# Shaping a minibinder for a Francisellaceae membrane protein

The starting design is an 89-residue minibinder that sits against a strand, a helix and nearby loops of its target, the 13 kDa major membrane protein from Francisellaceae.

Target sequence: MMTLQEEKIQAPVFFKEYVKGRFILNIGEYNHPLILSATQVLEYQDKIDDIQSIKKSHLDLILATNPEIILIGTGEKQLLPPLEIINQIAKAGKSVDFMASDTACKTYNLLVNENRNVSCIII

Starting binder: MEEEEIKKRVEEFLKEYPAFKFSEKELKILVKVLAEVLKEDDKDLEFEERVQKLAIKAQKKLRKEYAKKGIKARPNAAALYVIVKYLLQ

This is the structural model for those sequences.
Amino acid sequence: MMTLQEEKIQAPVFFKEYVKGRFILNIGEYNHPLILSATQVLEYQDKIDDIQSIKKSHLDLILATNPEIILIGTGEKQLLPPLEIINQIAKAGKSVDFMASDTACKTYNLLVNENRNVSCIII
Amino acid sequence: MEEEEIKKRVEEFLKEYPAFKFSEKELKILVKVLAEVLKEDDKDLEFEERVQKLAIKAQKKLRKEYAKKGIKARPNAAALYVIVKYLLQ
């Protein structure tokens, strides 16, 4: 279980706690993988079970928000997302990175607190 | 592969993918790290596994070098993966 410290985060959406399979945000609790823009939780149709489930439909949702930075939280360990997804984001001229989800949550919080236009997929 | 060739090819890659950013200081370190890491390429492995292993090694070495030089950035895992893949092709 990972608990983020009490913070002075000035953002519409941010992570308060991450535990395998559960996310606690300032705006609510979720028991499934998340797709976030800098300002909201995005609803998606195609089920995400693991890092290999990420597909174009999920990416299209994120790109529609015109982010500058896209983070991919891959779960408990840093795993390689589908290569095609990374390449598509890079071709769109956007910054992309991937990391274990606890790191992704912390990074997302830092970036939204700096008013950066960050989006993420967190598993 | 020699550092000069790696530098040339990384610069070519970064011109095509400008969203991946490396400062001049970071780029010098990256080239040296890649020169070391590429020597450890195990050609008996599948291509994608080779890329993944080398990119992971590169990220770990870059983290250490950044810490030594006071650079407060996390090396981008996605950038390293795509750069290593580019270099091995």

The binder's R74, N76 and A77 hydrogen-bond along the target's V96 to F98 strand. Its third and fourth helices cover the target's L80 and L83, while a loop carrying Y17, A19 and F20 rests near the target's A90.

All structures and binding effects here come from computation, not experiment. Each design makes substitutions in the binder and is compared with the parent sequence, the best so far.

## 1. What does Y to M at position 17 do?

The modelled interface deteriorates sharply. Y17 rests on the target's A90, whereas methionine finds no steady contact, and a new backbone hydrogen bond from binder A78 to target D97 does not compensate. A flat ring may cover this small residue better than a flexible chain.

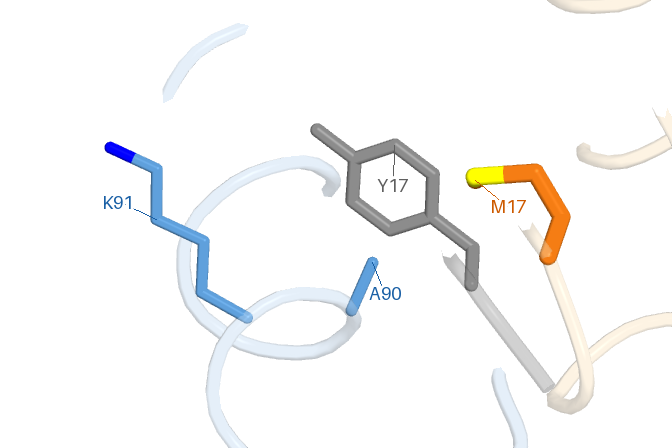
Y to M at position 17 near target A90 and K91, with the old side chain gray, the new orange and target residues blue. Each close-up shows one of several predicted models, with close polar atoms joined by dashes; the description keeps to bonds found in a majority of the models.

## 2. What about Y to M at position 17 with Y to W at position 81?

This design is far inferior by the score and has no reliable placement. Y81 lies against the target's L80 and L83, where tryptophan could be too bulky, but methionine at 17 is already costly alone.

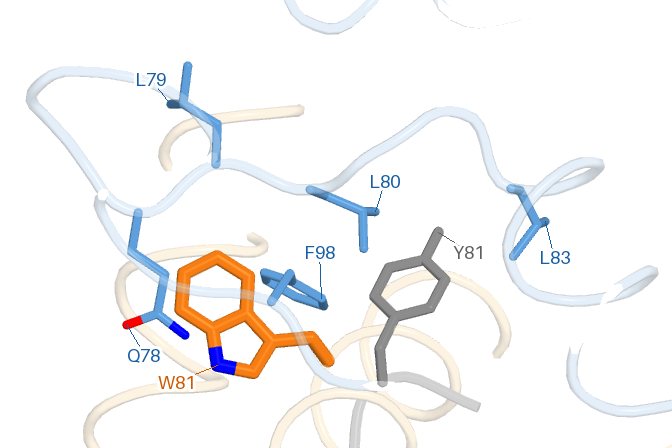
Y to W at position 81, with target L80, L83 and F98.

## 3. How does Q to L at position 59 fare?

The predicted effect is strongly negative, and the binding pose becomes uncertain. Q59, on the third helix, hydrogen-bonds to the target's Q78. Leucine is similar in size but cannot make that bond, which probably explains the loss.

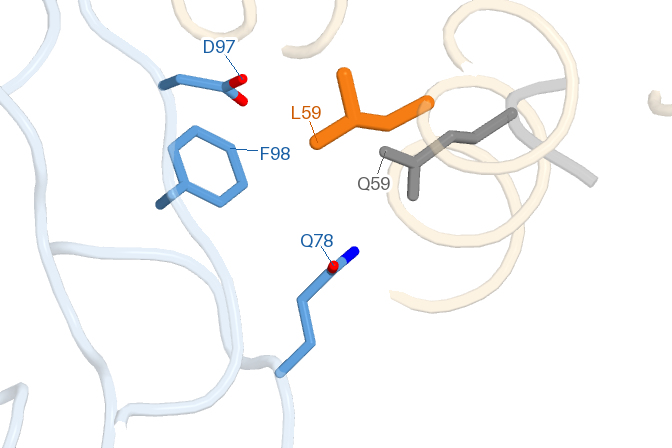
Q to L at position 59, with target Q78, D97 and F98.

## 4. What follows from Y to W at position 17 and R to V at position 74?

The score worsens greatly, with no dependable pose. R74 forms a salt bridge with the target's D97, hydrogen-bonds to Q78 and the F98 backbone, and leans on M99. Valine has neither the charge nor the reach, though the larger ring at 17 may also contribute.

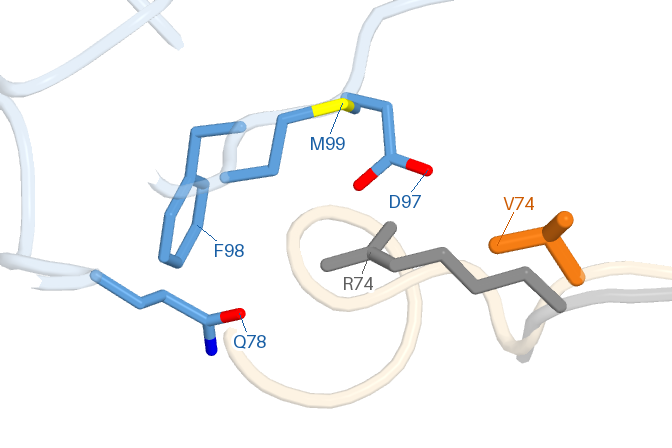
R to V at position 74, overlaid on the earlier pose, with target Q78, D97, F98 and M99.

## 5. What do L to A at position 30 and A to G at position 78 do?

The modelled interface is about level with that of the parent sequence, which stays. Position 30 has no steady target contact either way. A78 presses on the target's V96 and F98, while glycine only grazes that strand. Binder F20, V82 and K85 gain contacts with target S95, A90 and N87 respectively, but Y81 loses target L80.

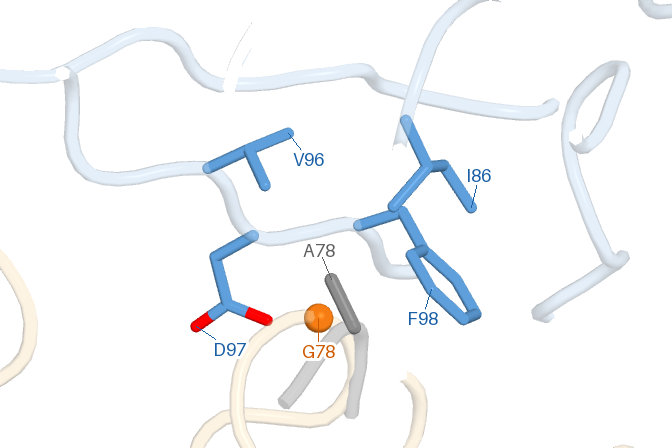
A to G at position 78, with target I86, V96, D97 and F98.

## 6. And A to G at position 78 alone?

The modelled interface improves, making this the parent sequence. Glycine again just brushes the strand, and binder F20 gains the target's S95. Removing a methyl group may let the fourth helix settle closer. The comparison suggests that alanine at 30 cancels the benefit, perhaps by loosening the binder's fold.

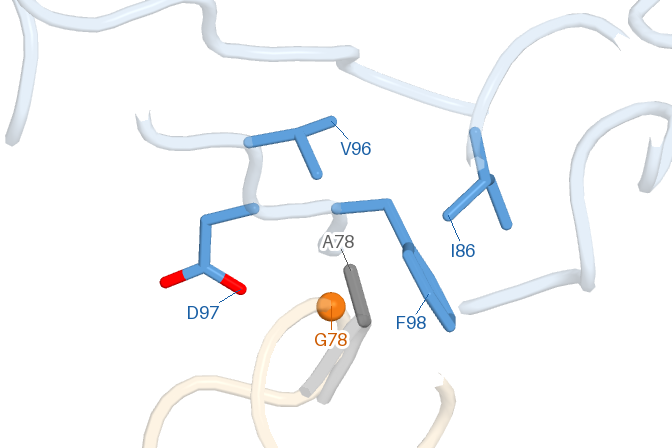
A to G at position 78, with target V96, D97 and F98.

## 7. What comes of F to L at position 20, E to R at 48 and G to R at 78?

The predicted effect is heavily negative, leaving no trustworthy pose. F20's ring covers the target's A90, S95 and V96, and E48 touches its L83. Arginine seems hard to fit where glycine lies against the strand, but no substitution is isolated.

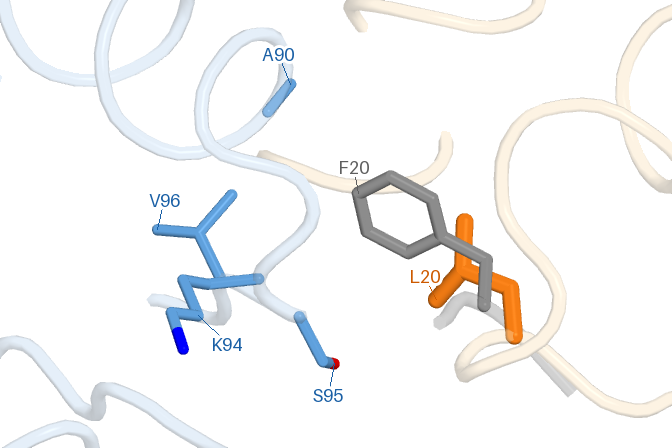
F to L at position 20, overlaid on the earlier pose, with target A90, K94, S95 and V96.

## 8. How do Y to H at position 17, R to H at 74 and Y to N at 81 fare?

They are much inferior by the score, and the placement is unresolved. Smaller polar side chains replace the tyrosines covering the target's A90, L80, L83 and I86. Histidine, short and mostly neutral, is also an unlikely partner for a salt bridge with target D97.

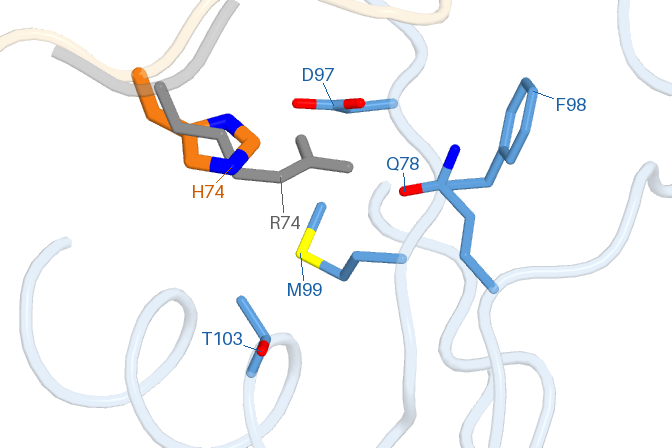
R to H at position 74, overlaid on the earlier pose, with target Q78, D97, F98 and M99.

## 9. What about A to E at position 19 and A to I at position 77?

The modelled interface deteriorates badly, with no settled pose. A19 lies against the target's K94 and S95, while A77 touches its F98 and makes a backbone hydrogen bond to D97. Glutamate might pair with the lysine, but either larger residue could crowd these close approaches.

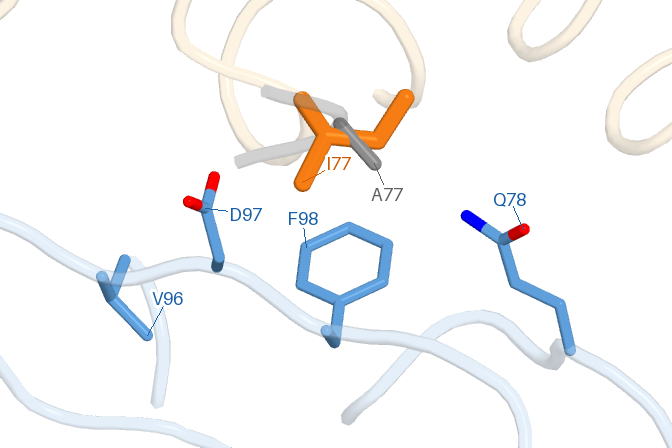
A to I at position 77, with target Q78, V96, D97 and F98.

## 10. What do A to L at position 19, E to N at 48 and R to Q at 74 do?

The predicted effect is severely negative, and the docking is uncertain. Glutamine can hydrogen-bond but cannot replace the salt bridge to target D97. Added bulk beside target K94, or shorter reach toward L83, could matter too.

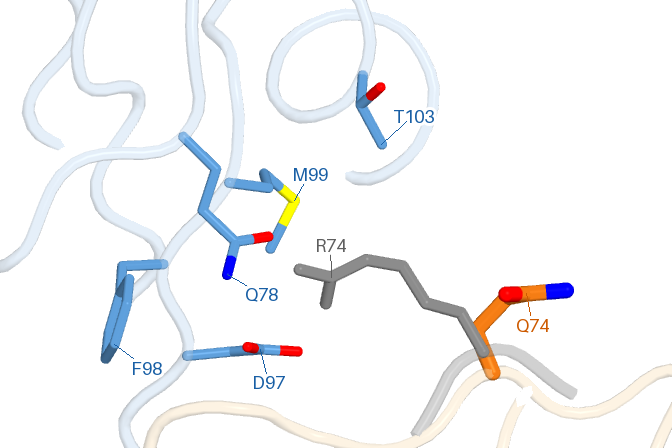
R to Q at position 74, overlaid on the earlier pose, with target Q78, D97, F98 and M99.

## 11. How does Q to R at position 59 compare?

It is far inferior by the score and lacks a reliable pose. Arginine could donate a hydrogen bond to the target's Q78, but is longer and charged. Since leucine also fares poorly, this spot seems to need both glutamine's size and its polarity.

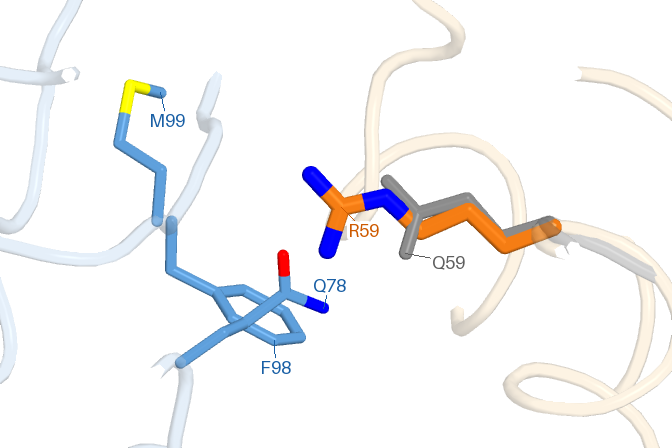
Q to R at position 59, overlaid on the earlier pose, with target Q78, F98 and M99.

## 12. What follows from I to A at position 29 and V to L at position 82?

The modelled interface improves greatly, and this becomes the parent sequence. Valine at 82 touches the target's A90, whereas the longer leucine reaches I86 and N87. Binder Y17 gains target K91, I56 meets L80, and E48 hydrogen-bonds to the L83 backbone. Better filling along the target helix is plausible, though position 29, without steady target contact, could act through the fold.

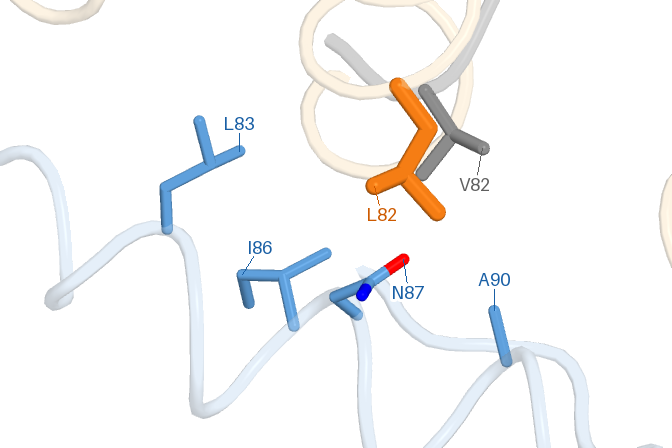
V to L at position 82, with target L83, I86, N87 and A90.

## 13. What about A to L at position 19 and E to Q at position 48?

The score worsens steeply, and no clear pose emerges. Leucine may crowd the target's K94 and S95. Glutamine keeps glutamate's shape but drops its charge, possibly altering the hydrogen bond to target L83.

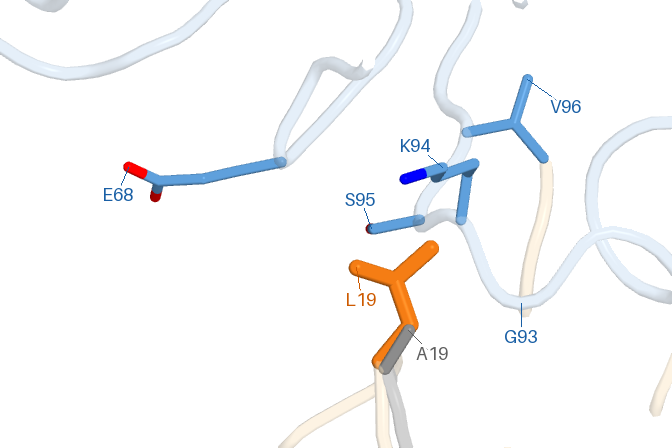
A to L at position 19, overlaid on the earlier pose, with target G93, K94, S95 and V96.

## 14. How do Q to I at position 52, Q to N at 59 and N to V at 76 fare?

Their predicted effect is strongly negative, with the placement in doubt. Isoleucine could suit the target's L80, which Q52 touches. However, asparagine may fall short of target Q78, and valine lacks the amide that N76 can offer the V96 backbone.

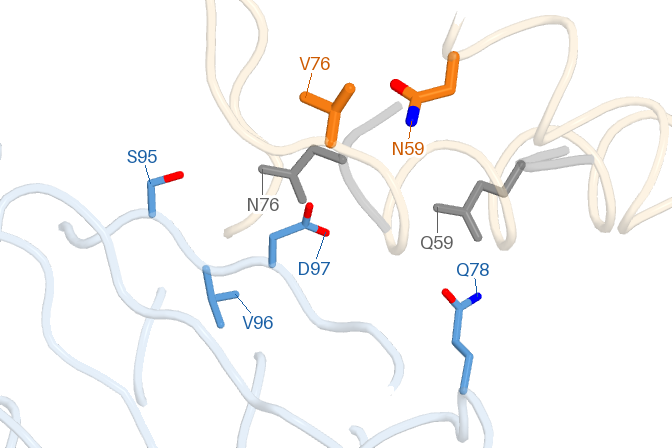
N to V at position 76 and Q to N at 59, with target Q78, S95, V96 and D97.

## 15. What do Y to W at position 81 and L to I at position 82 do?

The modelled interface deteriorates sharply and has no dependable arrangement. Y81 now touches the target's L80, L83, I86 and F98 and hydrogen-bonds to the P81 backbone. Tryptophan may not fit there, and isoleucine, branching early like valine, may miss target I86 and N87.

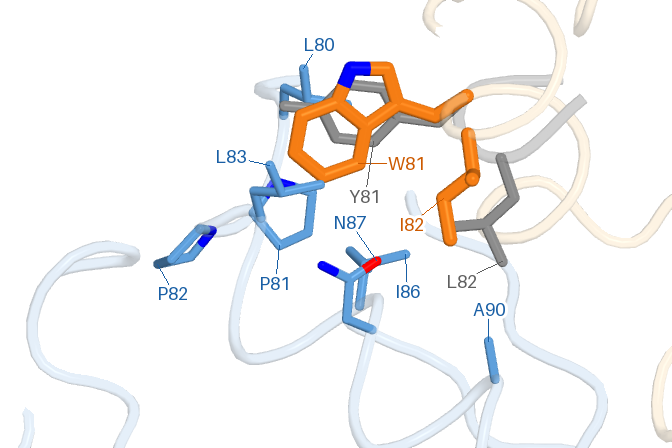
Y to W at position 81 and L to I at 82, with target L80, P81, L83, I86 and N87.

## 16. What comes of A to W at position 19, N to K at 76 and G to F at 78?

This design is vastly inferior by the score, with no convincing pose. All three enlarge residues lying along the target's K94 to F98 stretch, so crowding is a likely cause.

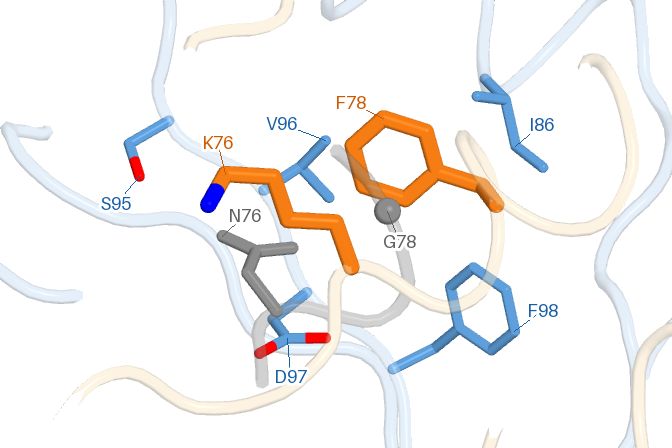
G to F at position 78 and N to K at 76, with target S95, V96, D97 and F98.

## 17. What about F to V at position 20, E to D at 48 and K to Y at 85?

The predicted effect is strongly negative. Valine loses F20's contacts with target A90, S95 and V96, and aspartate loses target L83. Tyrosine touches L83 just as K85 does, so the two shortened side chains are the likelier causes.

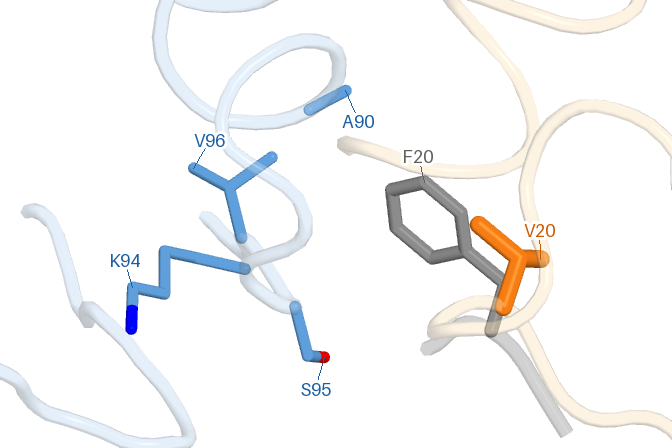
F to V at position 20, with target A90, K94, S95 and V96.

## 18. How do Y to F at position 17, R to V at 74 and N to Q at 76 compare?

They are far inferior by the score, and the pose is unreliable. Phenylalanine keeps a ring for target A90 and K91, but valine gives up the D97 salt bridge, and glutamine may overshoot the V96 backbone.

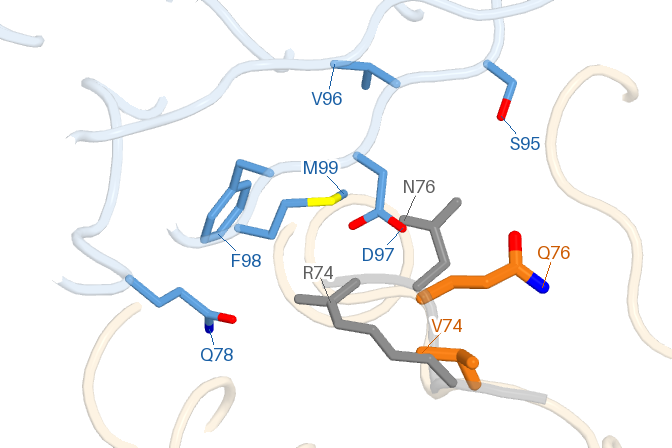
R to V at position 74 and N to Q at 76, overlaid on the earlier pose, with target V96, D97 and F98.

## 19. What do E to Q at position 26, Q to E at 52 and A to F at 55 do?

The modelled interface improves, and all three are kept. A55 has no steady target contact, but phenylalanine reaches the target's L80 and F98. Position 52 still touches L80, and 26 still makes no steady contact. Binder R63 gains a hydrogen bond to target Q78, while E48 and I56 lose their contacts. The new hydrophobic cover is a plausible cause, though it is not tested alone.

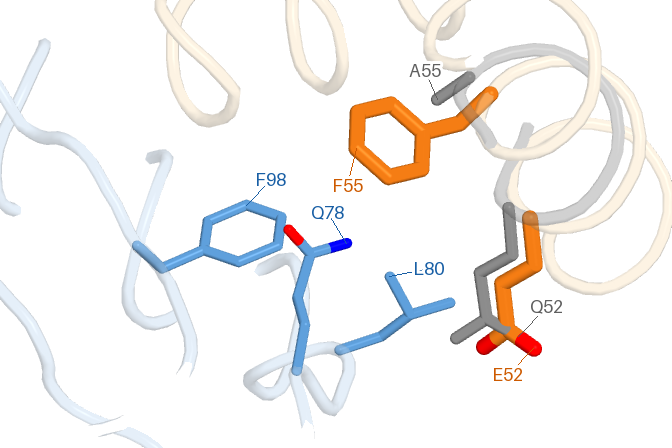
A to F at position 55 and Q to E at 52, with target Q78, L80 and F98.

## What does this target want from a binder?

Design 19 is the overall best, with a confidently modelled interface far superior by the score to the start. It carries Q26, A29, E52, F55, G78 and L82.

Final binder: MEEEEIKKRVEEFLKEYPAFKFSEKQLKALVKVLAEVLKEDDKDLEFEERVEKLFIKAQKKLRKEYAKKGIKARPNAGALYLIVKYLLQ

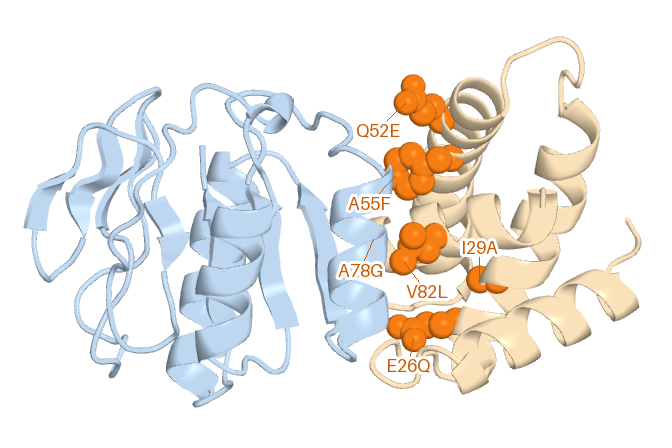
The final complex, with the target pale blue, the binder pale orange and side chains that differ from the start as orange spheres.

The predictions favor a close, polar fit along the target's strand: arginine at binder position 74 for D97, asparagine at 76 for the V96 backbone, and small residues at 19, 77 and 78. For the target's Q78, they favor glutamine at 59, joined in the final model by R63.

Around these, they favor hydrophobic cover: Y17 and F20 over the target's A90, F55 and Y81 over its L80 and F98, and L82 against its I86 and N87.

They disfavor methionine at 17 and leucine or arginine at 59. Bulk beside the strand, loss of the charge at 74 and smaller side chains at 20 or 81 also look best avoided, although that evidence comes from combined substitutions.